# Helical minibinder design against a bacterial tripartite tricarboxylate transporter substrate binding protein

The target was the substrate binding protein of a bacterial tripartite tricarboxylate transporter, a family whose members capture small molecules for import.

Target sequence: MKKLCTAVLFSAIIAFLPLSGQAEGWQPKDPIKLQIGFGAGGSTDIMGRLVAAKIEENTGWNIVVENKPGGGGIAMLSSLVRQKPDGLTLGLGVSTPVYLNLANRGDKLPFNIDSFDYLATILRGEIAMVAKADAPFNTLEELLAYAKEKKGGIAIAFDAKPQQMVLAPVARKADVKFKYVKHKSGAEQIQSILGGHVDVGCLAGGHVKYIESGDLKMIASMSRDRQACAPEAKTLIENGFNLYLEPYFYIAAPKGLPVEVKTALATAFDEAINSESVKKALMDSMHATARNLGPQGTHETLTQGAKDIKILVDEAKSLE

The site spanned helices, strands and loops. It was rich in basic residues, including R82, R105, K108, K161 and K182, with uncharged surfaces around G70, G71 and A75 and around F158, Y180 and V181.

Starting binder: QDAEKYKDDIEDKLFVLLVELEDIYEDLKNEAEAKGDEEALKILKWIYKTIEKAIEKAIEEAKK

Co-folded model of the target and the binder:
Amino acid sequence: MKKLCTAVLFSAIIAFLPLSGQAEGWQPKDPIKLQIGFGAGGSTDIMGRLVAAKIEENTGWNIVVENKPGGGGIAMLSSLVRQKPDGLTLGLGVSTPVYLNLANRGDKLPFNIDSFDYLATILRGEIAMVAKADAPFNTLEELLAYAKEKKGGIAIAFDAKPQQMVLAPVARKADVKFKYVKHKSGAEQIQSILGGHVDVGCLAGGHVKYIESGDLKMIASMSRDRQACAPEAKTLIENGFNLYLEPYFYIAAPKGLPVEVKTALATAFDEAINSESVKKALMDSMHATARNLGPQGTHETLTQGAKDIKILVDEAKSLE
Amino acid sequence: QDAEKYKDDIEDKLFVLLVELEDIYEDLKNEAEAKGDEEALKILKWIYKTIEKAIEKAIEEAKK
Repeated sequence: MKKLCTAVLFSAIIAFLPLSGQAEGWQPKDPIKLQIGFGAGGSTDIMGRLVAAKIEENTGWNIVVENKPGGGGIAMLSSLVRQKPDGLTLGLGVSTPVYLNLANRGDKLPFNIDSFDYLATILRGEIAMVAKADAPFNTLEELLAYAKEKKGGIAIAFDAKPQQMVLAPVARKADVKFKYVKHKSGAEQIQSILGGHVDVGCLAGGHVKYIESGDLKMIASMSRDRQACAPEAKTLIENGFNLYLEPYFYIAAPKGLPVEVKTALATAFDEAINSESVKKALMDSMHATARNLGPQGTHETLTQGAKDIKILVDEAKSLE
Repeated sequence: QDAEKYKDDIEDKLFVLLVELEDIYEDLKNEAEAKGDEEALKILKWIYKTIEKAIEKAIEEAKK
């Protein structure tokens, strides 16, 4: 009885040991460098470290996070494109600064969208037009009507050039004036809105708690979808403008990863990004839903986003 | 060997300088436009293009 039960358990263990080769897929032999294209302590840095720590927990891998700031991720990508496609050097960046630089400098950059293998996206930035709760307009239509009567135009806060570039066609089509006021951050924009220094801001997540408290209200979503914190606020598309702004936080490697390396990395990122602890942390700190497009979806989305921003950049240059 | 890594680092920094130069130019252009200063706009554009060319040439040299 004891000898037969021991033999059955041992046989069951042996039967499970030769599981699919997926359990013994590629393993890094050295630390993986995750190069973040933005400075330490920012939202991209926090997000990258959160995901890296979860991958280490799930896999036992060693991931060394490094910050390589400069040019909205251009310094990181210029370095990354020269690295070996061995899975040991990866980059985390934001898509919209890359689109802008490709549109402005295309053939002069040492890379393009096709220079990399893509592994994942962590999330999509949820950007919204936001105003003070007592503003004399509640919708984009009402804002545009108010703008027609306001001498000197509507003051719009922004902290990234793509925000201004997407809203410029809205102002032109509506025949109204927007006065763009550059800010250093979303937090600075909120202070300016609440202080009455601007009429509207372009906010990416920091507005959610102020919407919930009733201090701010959403005028429009700049995403292709409405935002959960203000489901009554229409998108720019629903308002009749064929315009959107959706920054993705992407993971890239140098082009030419072996298939088994790419698969192992993409799986590790997918499991980490979709874990309940990472999803909760992203919602708590960023007010954003984890959104992994996978390798092909990331490549296709960045390719299309670069084309769409190119159109806006070219239109803006034609008006100079 | 060490020279090659130094060239790569210089190239990366030069690309960052191009982006930062454009940001500075756009800020100054917007200020000059607000004042209606057409002479300043011409001077700014000339300075920007001159510095841009110099940086691009330096990038080409760093690749060699």

This 64-residue binder had two helices. Helix 1 made most of the contacts, while helix 2 reached target R105 and K108. All structures and outcomes here were computed, and none was measured in a laboratory. Each variant was built on and compared with the incumbent, the best design up to that point. Mutations always refer to the binder.

## 1. F15M, N30T, A34Y

The variant carrying F15M, N30T and A34Y was far superior to the starting design by the score and became the incumbent. Binder N30 and A34, in helix 1, had lacked stable contacts. Now T30 packed against target F158 and Y180, while Y34 lay against K179 and V181 and made a backbone hydrogen bond to K179. M15 kept the phenylalanine's contacts with target K108 and L109 but lost P110, and binder E20 gained a hydrogen bond to the target's G71 backbone. Extending the interface onto the strands plausibly helped, though no mutation was tested alone.

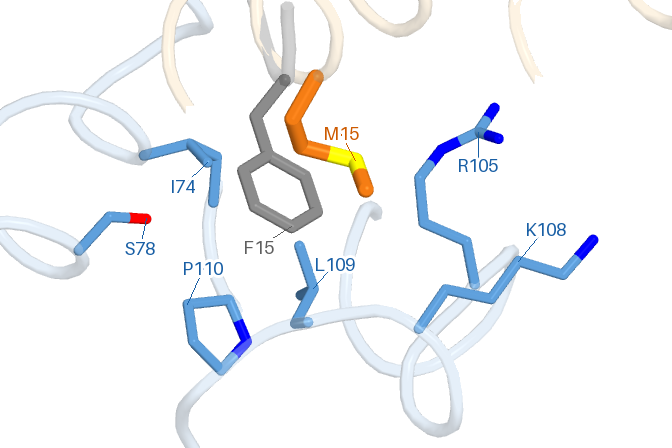
F15M near target K108, L109 and P110, with the old side chain gray, the new one orange and target residues blue. Throughout, dashed lines are the polar contacts of just the one model drawn; a bond that most other predictions lack is treated as absent in the text.

## 2. D12L, L18N, E20I

With D12L, L18N and E20I, the design was far inferior by the score. No reliable binding pose was predicted. In the incumbent, D12 had formed a salt bridge with target R82, L18 had packed against R105, and E20 had hydrogen-bonded to G71. Trading two carboxylates for hydrocarbon, and a leucine for a polar amide, may have undermined all three contacts.

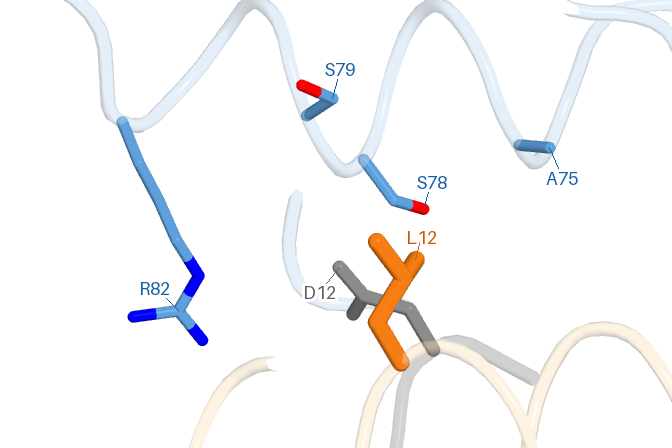
D12L with target A75, S78, S79 and R82.

## 3. E22R, E26R, E52Q

E22R, E26R and E52Q together gave a far inferior score. The binder could not be placed with confidence. Its E22 had engaged target N104 and R105, E26 had paired with K161, and E52 had only grazed R105. Putting arginines opposite two positive side chains probably introduced repulsion.

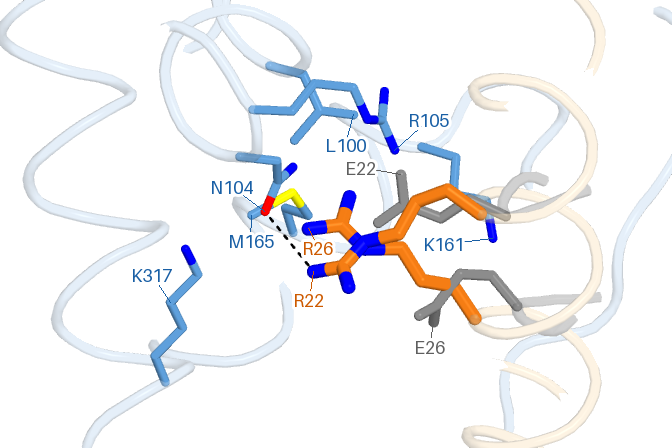
E22R and E26R near target N104, R105 and K161.

## 4. E22A, Y34M

Combining E22A with Y34M proved inferior by the score. Alanine gave up the hydrogen bond to target N104 and the salt bridge to R105. M34 lost the tyrosine's hold on K179 and V181 and only brushed Y180, which binder T30 also stopped packing against. A flexible methionine may substitute poorly for a broad ring, but either mutation could have been responsible.

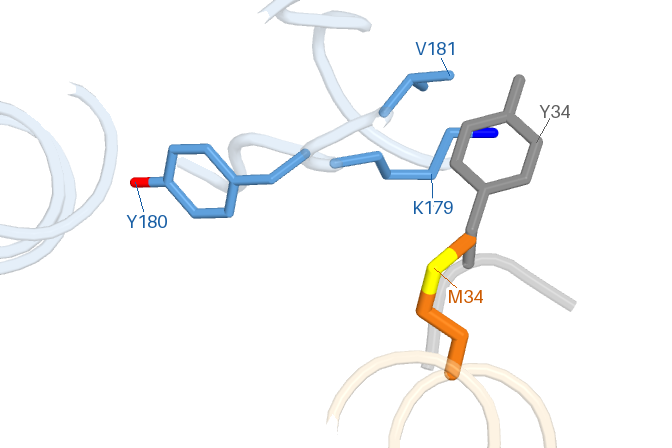
Y34M beside target K179, Y180 and V181.

## 5. L18K, E20D, D27L

By the score, the L18K, E20D and D27L variant was far inferior. Its pose was too uncertain to assign contacts. Lysine introduced a positive charge where leucine had rested on target R105, and L27 could not replace the salt bridge from D27 to target K182. Aspartate may also have been too short to reach the G71 backbone as E20 had.

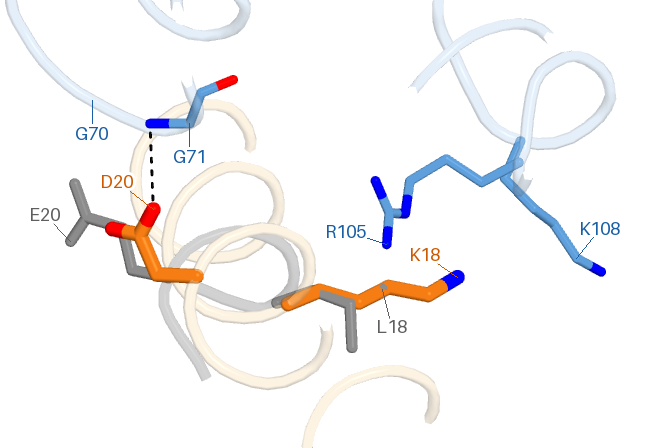
E20D and L18K with target G70, G71, R105 and K108.

## 6. D12E, E56N

D12E with E56N scored about level with the incumbent, which was retained. The longer E12 kept the salt bridge to target R82 and added one to K68, along with packing on A75. In helix 2, N56 still touched target K108 but could no longer pair with its charge. The gain and loss may have cancelled, or both may have mattered little.

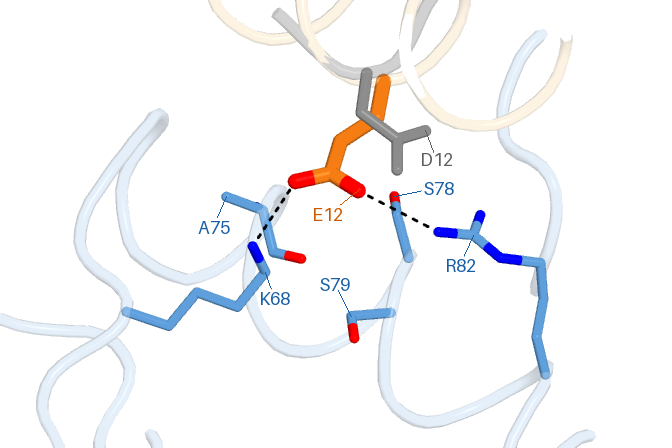
D12E among target K68, A75, S78 and R82.

## 7. E20G, K29Y

The score for E20G plus K29Y was inferior. The hydrogen bond to target G71 and the salt bridge to target E320 both disappeared, and neither new residue found a lasting partner. Binder M15 also lost contact with target K108. Beyond these losses, glycine may have destabilized helix 1.

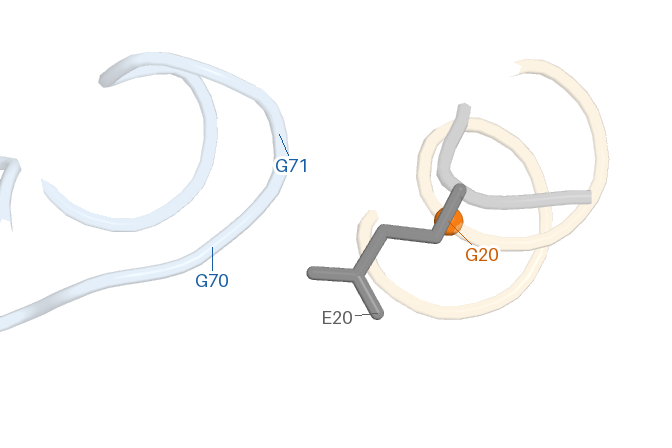
E20G near target G70 and G71.

## 8. D12E, E20Y, K29A

Introducing D12E, E20Y and K29A left the design inferior by the score. E12 again bridged target K68 and R82, whereas Y20 and A29 failed to replace the bonds to G71 and E320. Since D12E had appeared in a neutral variant, positions 20 and 29 were the likelier cause. As in variant 7, their effects could not be separated.

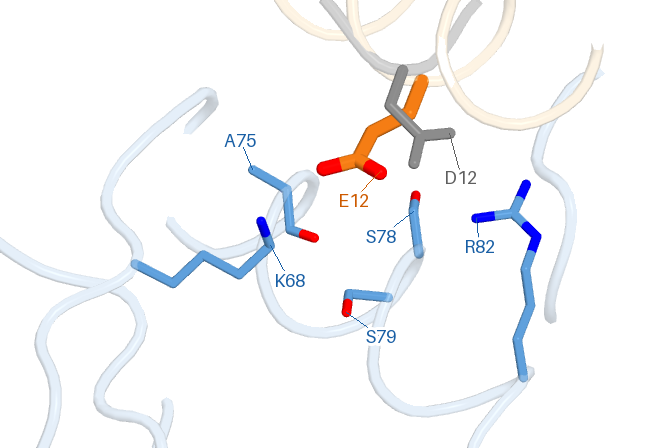
D12E with target K68, A75 and R82.

## 9. D12G, E26G, Y34F

A variant with D12G, E26G and Y34F scored as inferior to the incumbent. The glycines removed salt bridges to target R82 and K161. Binder E20 lost its bond to G71, although T30 gained one to target Q164. F34 preserved the tyrosine's contacts with K179 and V181, suggesting that these did not need the hydroxyl. The glycines, which strip side chains and loosen helices, were the more plausible liability.

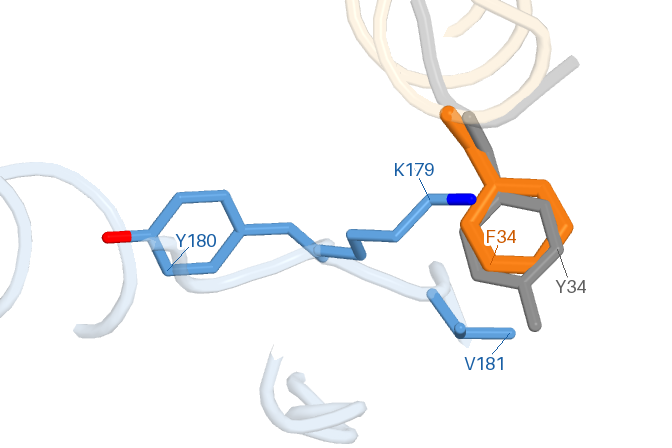
Y34F beside target K179, Y180 and V181.

## 10. V19I, E22H

V19I and E22H yielded a design superior by the score, and it became the incumbent. Binder V19 had packed against target G71 and N101, and isoleucine's extra carbon extended this to I74 and R105. H22 made only glancing contact with N104 and R105, giving up the glutamate's polar bonds, and E20 lost its bond to G71. Fuller packing at position 19 probably outweighed these losses, and evidently neither the R105 salt bridge nor the G71 bond was indispensable.

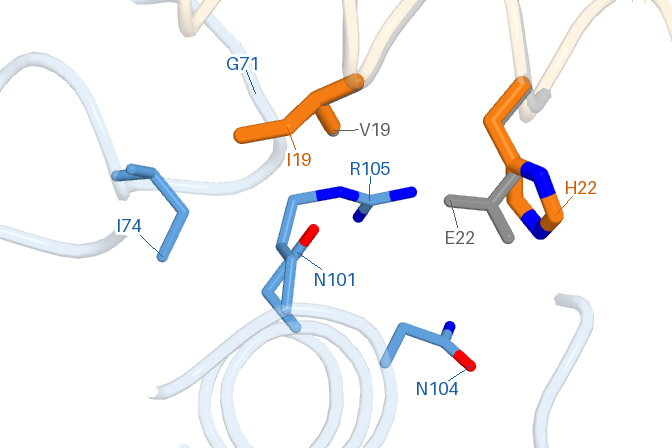
V19I and E22H with target G71, I74, N101, N104 and R105.

## 11. D8I, L21T

The pair D8I and L21T was superior by the score and was carried forward. I8 still packed against target R82 but lacked the aspartate's salt bridge. Position 21 had no persistent target contact before or after, while binder E20 regained its bond to G71. Isoleucine can lie along the hydrocarbon portion of an arginine, but the contacts did not clearly explain the improvement.

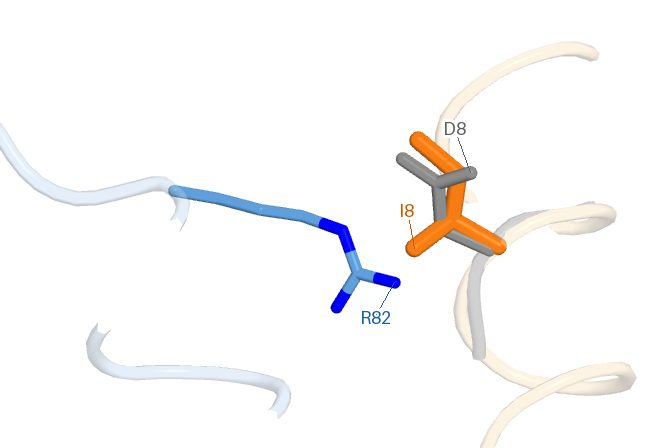
D8I next to target R82.

## 12. V16M, D27E, Y34E

Together, V16M, D27E and Y34E were far inferior by the score. M16 added target I74 to the valine's contacts with G70 and A75, and E27 kept the K182 salt bridge. E34, however, lost the hydrogen bond to K179 and only skimmed Y180 and V181. Binder T30 lost Y180 and E20 lost G71, although H22 gained packing and a hydrogen bond with R105. As in variant 4, removing the ring at position 34 coincided with looser strand contacts and was a likely contributor.

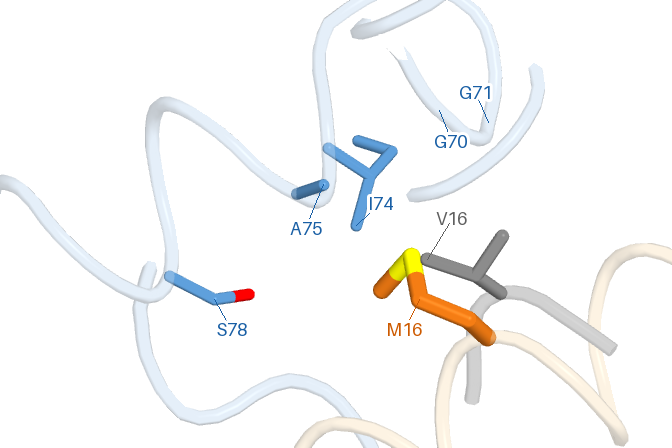
V16M with target G70, I74 and A75.

## 13. V16L, I19T

V16L with I19T produced a far inferior score. L16 touched target G70 and A75, as valine had. The smaller, polar T19 lost I74 and scarcely reached G71, N101 and R105. Binder H22 again engaged R105, and E20 again lost G71. The thinner packing at position 19 was the likeliest explanation, consistent with variant 10, though a cost from enlarging V16 could not be excluded.

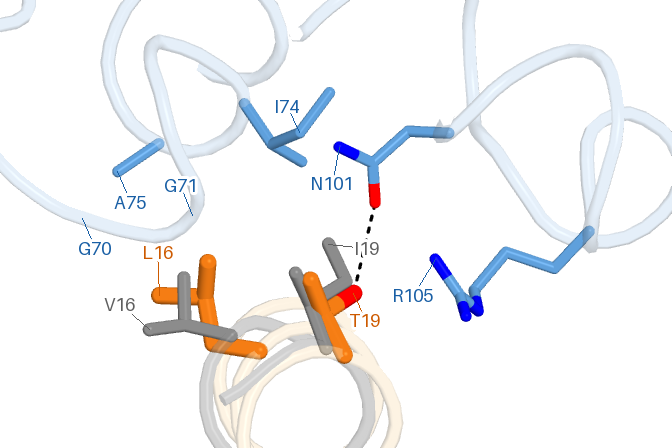
I19T and V16L near target G70, G71, I74, A75, N101 and R105.

## 14. E11A, E26N, K63R

E11A, E26N and K63R made a variant superior by the score, which replaced the incumbent. Position 11 had no stable contact with either side chain, and N26 exchanged the salt bridge to target K161 for packing against it. In helix 2, K63 had only grazed target K108, whereas R63 hydrogen-bonded to its backbone. Binder H22 also gained a hydrogen bond to R105. These new bonds may have driven the gain, but no mutation was isolated.

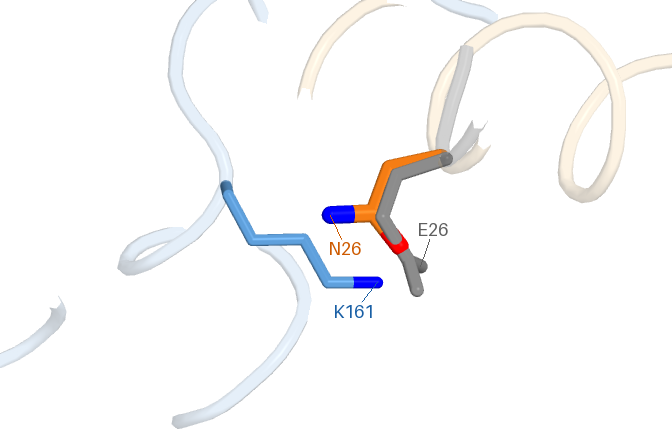
E26N next to target K161.

## 15. D2T, Y6R, K57E

With D2T, Y6R and K57E, the score was essentially unchanged, and the incumbent stayed. None of these positions, in the opening loop, helix 1 and helix 2 respectively, made a sustained target contact before or after. That probably explained the tolerance of their charge changes.

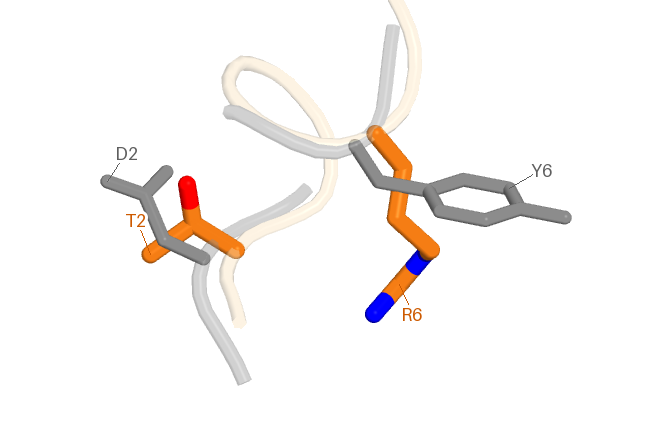
D2T and Y6R, with no target residue close enough to be drawn.

## The final design and what the predictions favored

Variant 14 was the best overall, with a confidently predicted interface and a score far superior to the start. It carried D8I, E11A, F15M, V19I, L21T, E22H, E26N, N30T, A34Y and K63R.

Final binder: QDAEKYKIDIADKLMVLLIETHDIYNDLKTEAEYKGDEEALKILKWIYKTIEKAIEKAIEEARK

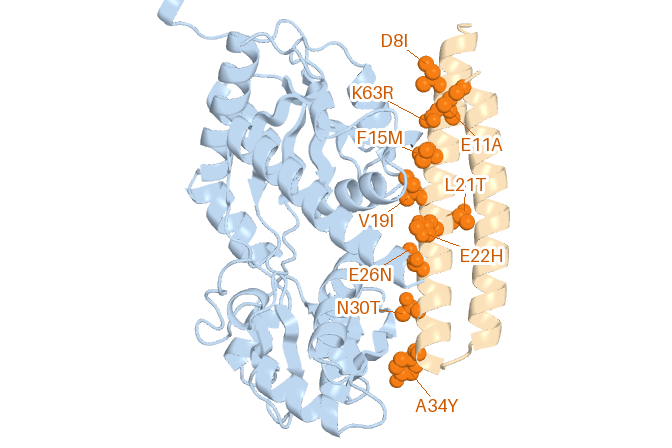
The final complex, with the target pale blue, the binder pale orange and side chains that differ from the start as orange spheres.

The predictions favored two packing regions along binder helix 1. In the first, isoleucine at 19 fitted against target G71, I74, N101 and R105, supported by M15 on R105, K108 and L109 and by V16 on G70 and A75. In the second, threonine at 30 and an aromatic ring at 34 covered target F158 and K179 to V181.

Around these, the favored designs kept an acid at 12 for target R82, an acid at 27 for K182 and lysine at 29 for E320. Not every basic target residue needed an opposing charge: binder I8, H22 and N26 served against R82, R105 and K161, and R63 bonded to the K108 backbone.

Because mutations were tested in groups, the cautions remain inferences. The predictions argued against lysine or arginine facing target R105 or K161, glycine within helix 1, a small polar residue at 19, a nonaromatic residue at 34, and replacing E20 and K29 together.